# Mutations in a minibinder against a PaaI family thioesterase

The target is a PaaI family thioesterase from Bacillales, possibly one domain of the full protein. Its site is a surface of β-strands and an adjoining loop, which the 67-residue binder meets with two helices. All structures and binding effects described here are predicted by computation, and none is measured.

Target sequence: MKTDTDYLDWLKDHFESSPYWKTLGISFHSLEKGDVCVKLVVTEKVKNINNTLHGGAIVSLLDVAISSTLRSLQPELVTTVSLTTNFINPAKLGKTVYATANVVSSKSRIQYVESEVLDEDGLIIANAVGVFSLIKKKD

Starting binder, the initial lead: SDDEEDEEELKRAYEQGKRFFKQIVGEDDEDLEEDLEELWKAMKLQAKLQKRWEREAARNRGGGAFQ

Computed backbone of the complex, before any changes:
């Protein structure tokens, strides 16, 4: 439907224009309802002292993959309750990394979501599971 | 025992998550009860997976990104 397409167009601009996404260099690789991929280039701004992607940037990418996936499914605001990250391989300076998320349970405002980061060759960099909350707007 | 320590750790994590969740949603009792049931289930699954990852990380010494 055109309504879903209009929302996703708005969502793309909404997230990509945010100061945090701009600071880290995060953008959408693809954005469809429930099927989201975000990307980040390992630049000097996001590297650690060993010239690999900073662990904090990896966590950020995992988190935004989850939140943008949830926001693609419904309009409610999303807040992280808990995020557990498992670091597997480093991502070297100059590489592009991609994050996706898979909603495992969504029976209430509590969302249990998996996420992973891969490099451009498909090597797994990190994965995570998170407990997220949808926030209803109340007046 | 280790099982008892794991259960106590899970309960503490749940209570912390519950306090945080209540701060952000501010919902009535009916909605909150259902959400808290799902929070407990989600945090239990998360804890189980974290234990698996800790075992896997112990086998894969020398790899991974961190900071």
């Amino acid at each position: 439907m055109k309504t879903d397409t209009d929302y996703l167009d708005w969502l793309k601009d909404h997230f990509e224009s945010s100061p945090y996404w701009k600071t880290l260099g995060i953008s959408f690789h693809s954005l469809e309802k429930g099927d989201v991929c975000v990307k980040l280039v390992v630049t000097e701004k996001v590297k650690n002292i060993n010239n690999t992607l900073h662990g904090g940037a990896i966590v950020s990418l995992l988190d935004v993959a989850i939140s943008s996936t949830l926001r693609s499914l419904q309009p409610e605001l999303v807040t992280t309750v808990s995020l557990t990250t498992n670091f597997i391989n480093p991502a070297k300076l100059g590489k592009t990394v991609y994050a996706t998320a898979n909603v495992v349970s969504s029976k209430s405002r509590i969302q249990y979501v998996e996420s992973e980061v891969l490099d451009e060759d498909g090597l797994i960099i990190a994965n995570a599971v998170g407990v997220f909350s949808l926030i209803k707007k109340k007046d | 025992s280790d099982d008892e320590e794991d259960e106590e750790e899970l309960k503490r994590a749940y209570e912390q998550g519950k306090r945080f969740f209540k701060q952000i949603v501010g919902e009535d009792d009916e909605d909150l009860e259902e959400d808290l049931e799902e929070l407990w289930k989600a945090m239990k699954l998360q804890a189980k997976l974290q234990k698996r990852w800790e075992r896997e990380a112990a086998r894969n010494r020398g790899g991974g990104a961190f900071q």

Mutations are always in the binder, and each candidate is made from and compared with the current lead.

## 1. D35A/M43F

D35A/M43F is a far poorer predicted binder. In helix 2, Asp35 forms a salt bridge with target Arg109 and hydrogen-bonds to its backbone and to Ser108, while Met43 only grazes target Val131. The candidate has no reliable pose, plausibly because alanine cannot keep those polar bonds, although the bulkier Phe43 may contribute.

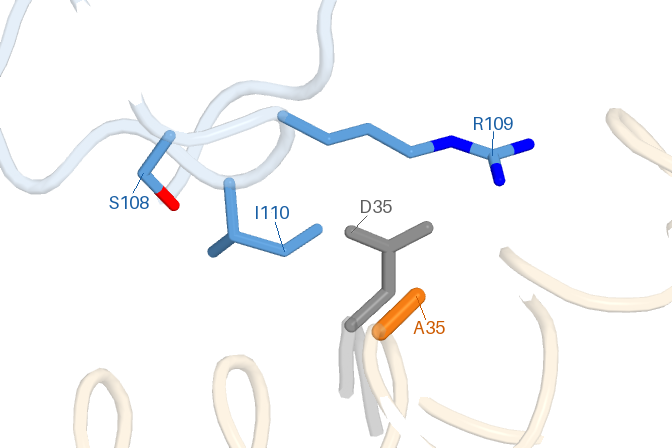
D35A beside target Ser108, Arg109 and Ile110, with the old side chain gray, the new one orange and target residues blue. These views use one predicted model apiece and draw its polar contacts as dashes; only those that persist from model to model count as bonds in the text.

## 2. E27Q/Q46M

The predicted effect of E27Q/Q46M is strongly negative. Loop residue Glu27 has no persistent contact, but Gln46 in helix 2 hydrogen-bonds to target Ser82, Thr84 and the Val129 backbone. Methionine is a poor substitute for these bonds, which may be why the model cannot place the binder with confidence.

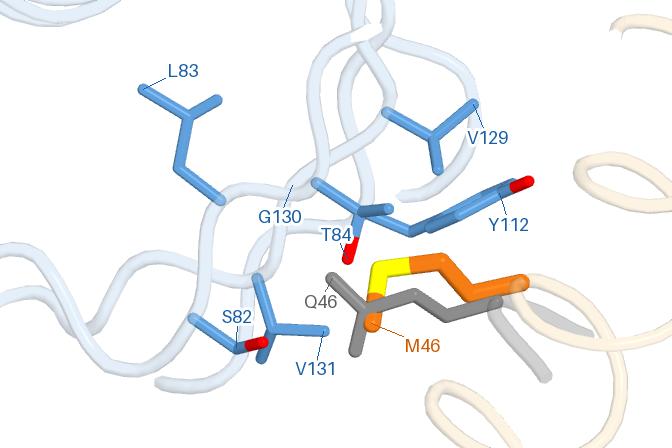
Q46M with target Ser82, Thr84 and Val129.

## 3. A42Q/Q67K

A42Q/Q67K is predicted to diminish binding sharply. Ala42 in helix 2 rests against target Tyr112 and Val131, whereas the terminal Gln67 hardly reaches the target. No dependable pose emerges, perhaps because glutamine is too large for the space alanine fills.

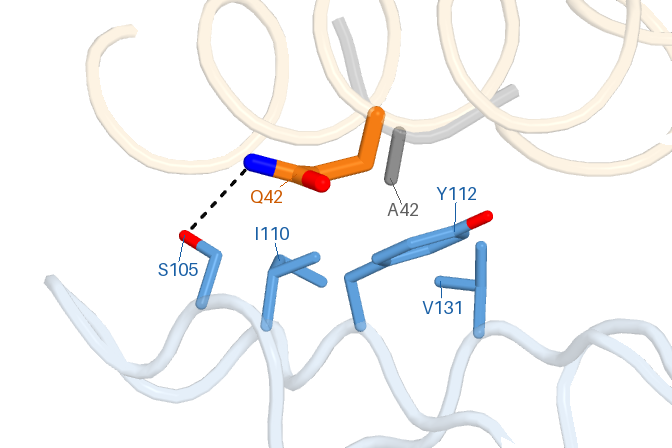
A42Q with target Tyr112 and Val131.

## 4. D31E/Q46L

D31E/Q46L is less likely to bind, by the model. In helix 2, residue 31 moves its salt bridge from target Lys136 to Arg109. Leu46 still lies against target Thr84 and Val129 but loses the glutamine's hydrogen bonds, again suggesting that this position needs a polar group.

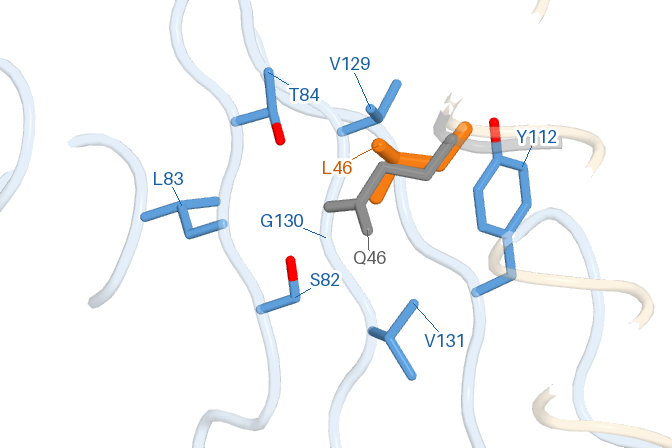
Q46L with target Ser82, Thr84 and Val129.

## 5. E27R/L45A

E27R/L45A is predicted to be very harmful. Leu45 in helix 2 leans on target Tyr112, which alanine is probably too short to cover, and the pose becomes uncertain. The charge reversal at loop position 27 may also matter, despite that residue's lack of stable contacts.

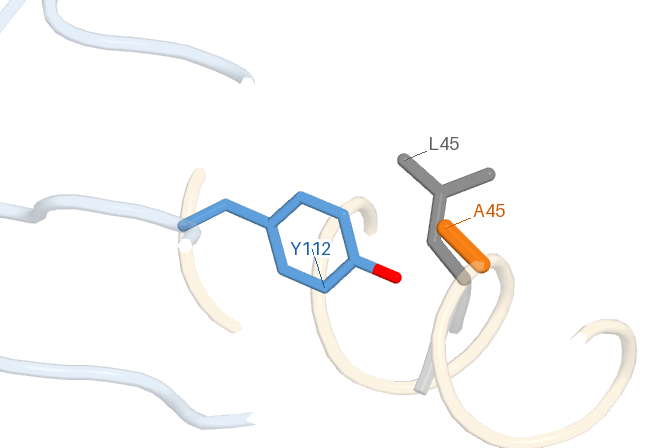
L45A with target Tyr112.

## 6. I24L/L45R/Q46E

I24L/L45R/Q46E is a better predicted binder and becomes the current lead. Leu24 in helix 1 retains contact with target Thr79, and Arg45 with Tyr112, where a long side chain can lie along the ring. Glu46 keeps the hydrogen bonds to target Ser82 and Thr84, whose hydroxyls suit a carboxylate, but drops the one to the Val129 backbone. These similar contacts do not reveal which mutation helps.

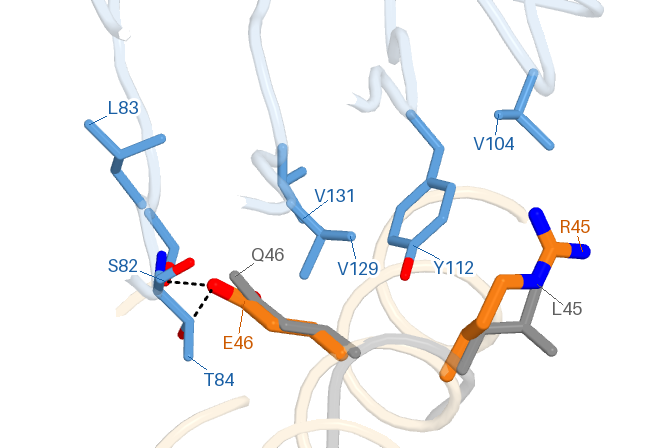
Q46E and L45R with target Ser82, Thr84, Tyr112 and Val129.

## 7. F20P/G63A

F20P/G63A is much less likely to bind, by the model. Phe20 in helix 1 covers target Thr79 and Val81, while Gly63 in the tail only brushes the target. Proline removes the aromatic ring and tends to break helices, either of which could explain the absence of a trustworthy pose.

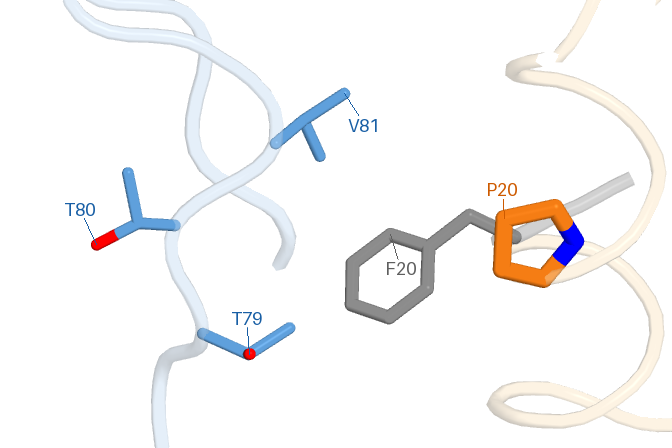
F20P with target Thr79, Thr80 and Val81.

## 8. E7M/L49V

E7M/L49V is predicted to boost binding, and both mutations are carried forward. Position 7 in helix 1 makes no lasting contact with either side chain, and the smaller Val49 in helix 2 keeps leucine's hydrophobic contact with target Val129. Binder Asp31 also gains a salt bridge to target Lys136, but the source of the improvement is unclear.

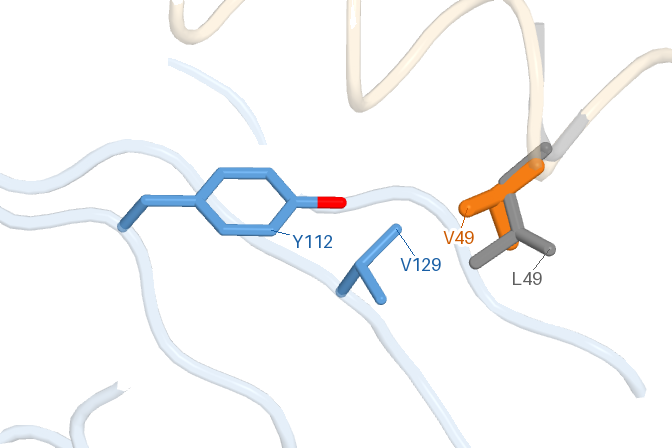
L49V with target Tyr112 and Val129.

## 9. L39R/E46Q

For L39R/E46Q, the predicted effect is strongly negative. Arg39 in helix 2 still touches target Ile110, and Gln46 trades a backbone hydrogen bond with target Thr84 for one with Val129. In helix 1, Phe20 loses target Thr79 and Val81, and Phe21 loses Ser133. Since the starting binder accommodates Gln46, the likelier cause is a charge placed against hydrophobic Ile110.

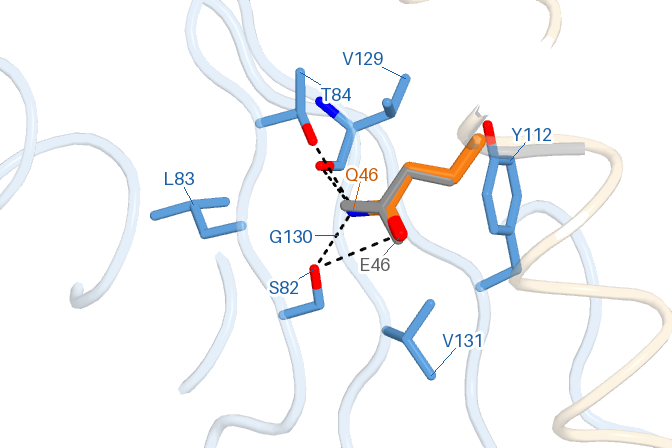
E46Q with target Ser82, Thr84 and Val129.

## 10. F21G/E38Q

F21G/E38Q is predicted to diminish binding greatly. Glycine gives up the helix 1 contacts of Phe21 with target Ile110 and Ser133, while Gln38 in helix 2 keeps target Ser108 and Ile110 and adds Lys107. The binder shifts: its Phe20 leaves target Thr79, and its Phe66 meets target Phe87. The missing ring at 21 is a plausible cause.

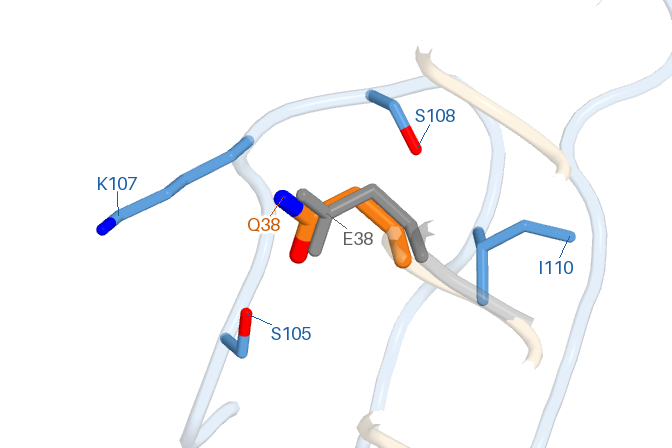
E38Q with target Lys107, Ser108 and Ile110.

## 11. D29R/E38M

D29R/E38M makes a much poorer predicted binder. Loop residue Asp29 pairs with target Arg109, whereas Arg29 brings positive charge near both Arg109 and Lys138, probably causing repulsion. Met38 keeps target Ile110 but loses Ser108. Binder Asp31 also loses its salt bridge to target Lys136, although Phe66 picks up target Phe87.

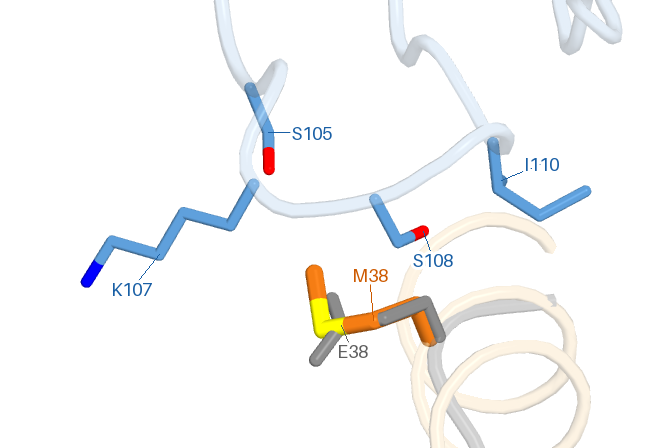
E38M with target Lys107, Ser108 and Ile110.

## 12. D31Q/Q50K

D31Q/Q50K is predicted to be helpful and becomes the current lead. Residue 31 exchanges its salt bridge to target Lys136 for a hydrogen bond and close contact with Arg109. Further along helix 2, Lys50 rests on target Thr84 as glutamine does. The new contact may help, but Glu31 also reaches Arg109 in the unfavorable candidate 4, so neither mutation can be credited alone.

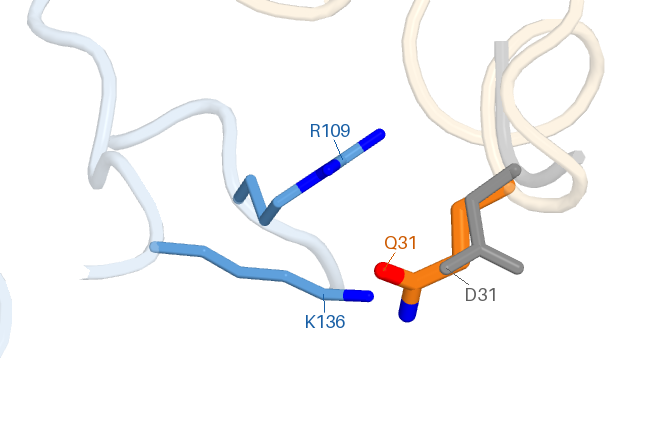
D31Q with target Arg109 and Lys136.

## 13. D29N/M43Q

The predicted effect of D29N/M43Q is negative. Asn29 replaces the salt bridge to target Arg109 with a hydrogen bond, and residue 43 remains in marginal contact with target Val131. Together with candidate 11, this suggests that negative charge is useful in the binder's loop.

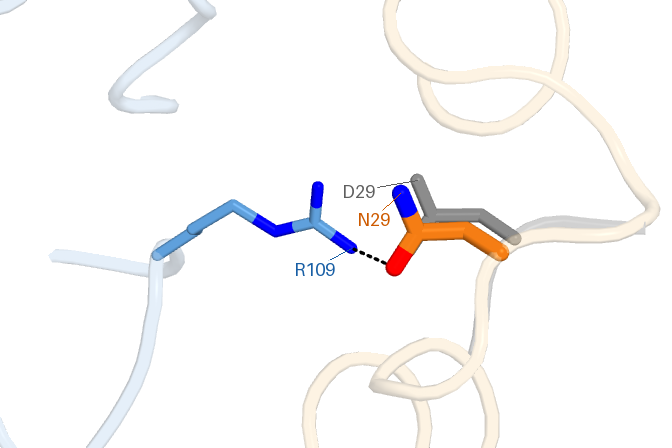
D29N with target Arg109.

## 14. F21Y/W53Y

F21Y/W53Y is predicted to be harmless, with about the same outcome as the current lead, and is not carried forward. Tyr21 preserves contact with target Ile110 and Ser133. In helix 2, Trp53 spans target Thr84 to Asn86 and Asn127 to Val129, and tyrosine loses only Val129 while adding hydrogen bonds to Asn127 and the Ala128 backbone. Binder Asp35 also reaches target Ile110, and Glu56 bonds to target Asn86. Similar aromatic rings appear to serve at both positions.

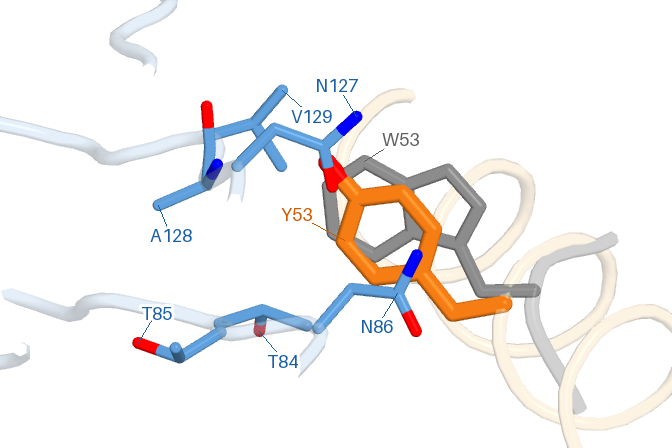
W53Y with target Thr84, Asn86, Asn127, Ala128 and Val129.

## 15. F21W/W53Q

By the model, F21W/W53Q is far less likely to bind. Gln53 retains only target Asn86 from the broad patch under tryptophan. Trp21 adds target Arg109 to its contacts, but binder Phe20 loses target Val81 and Leu24 loses Thr79. Both the lost ring at 53 and crowding at 21 could contribute.

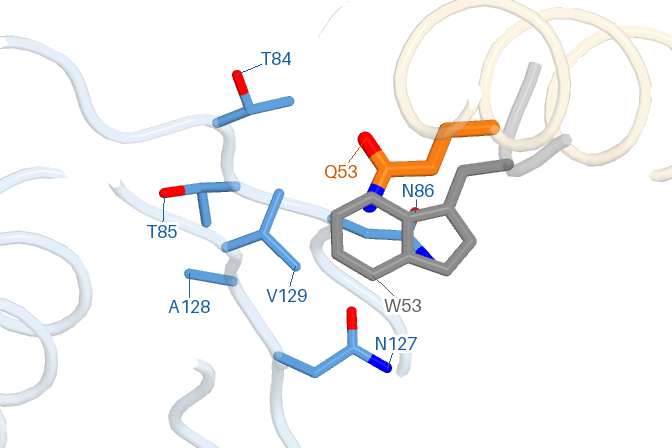
W53Q with target Thr84, Asn86, Asn127, Ala128 and Val129.

## 16. F21Y/E46S

F21Y/E46S is a poorer predicted binder. Tyr21 keeps its contacts and adds a hydrogen bond to target Ser133, but Ser46 bonds only to target Thr84, losing Ser82 and Val129. Binder Ala42 loses target Tyr112, while Asp35 gains Ile110. Because Tyr21 is tolerated in candidate 14, the short reach of serine is the likelier explanation.

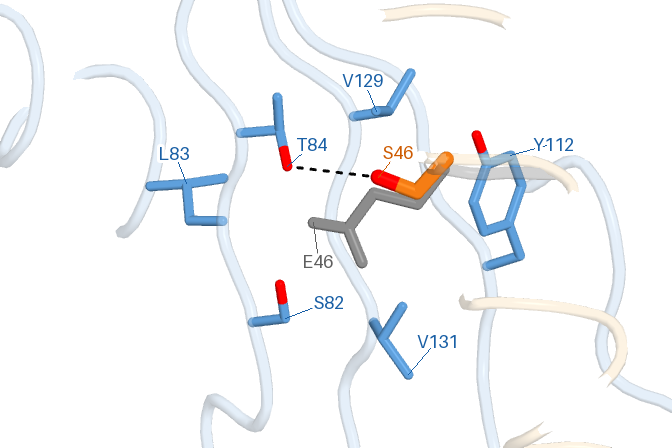
E46S with target Ser82, Thr84 and Val129.

## The resulting design

The best design is candidate 12, which accumulates E7M/I24L/D31Q/L45R/Q46E/L49V/Q50K. It is a far better predicted binder than the start, and its interface is modelled with confidence.

Final sequence: SDDEEDMEELKRAYEQGKRFFKQLVGEDDEQLEEDLEELWKAMKREAKVKKRWEREAARNRGGGAFQ

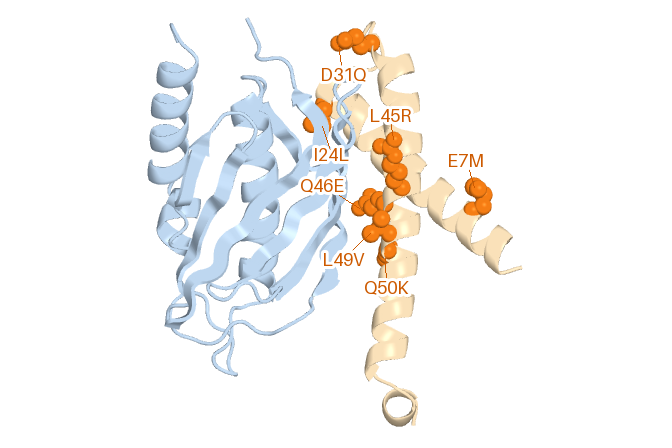
The final complex, with the target pale blue, the binder pale orange and side chains that differ from the start as orange spheres.

## What the predictions favor

Because the mutations come in groups, preferences at individual positions are inferences. On the target's strands, the predictions favor binder Phe20 over Thr79 and Val81, phenylalanine or tyrosine at 21 against Ile110 and Ser133, and tryptophan or tyrosine at 53 across Asn86 and Asn127. Between these, they favor hydrophobic residues at 24, 39 and 49, a small residue at 42, and a longer one at 45 against target Tyr112. Position 46 suits glutamate or glutamine, each polar and long enough to bond to both target Ser82 and Thr84.

Around the target's basic loop, the favored arrangement places binder Asp29, Gln31 and Asp35 at Arg109, with Glu38 beside Ser108. The predictions argue against removing these acidic groups, putting positive charge at 29 or 39, enlarging 42, shortening 45, making 46 short or nonpolar, and losing the aromatic rings at 20, 21 or 53.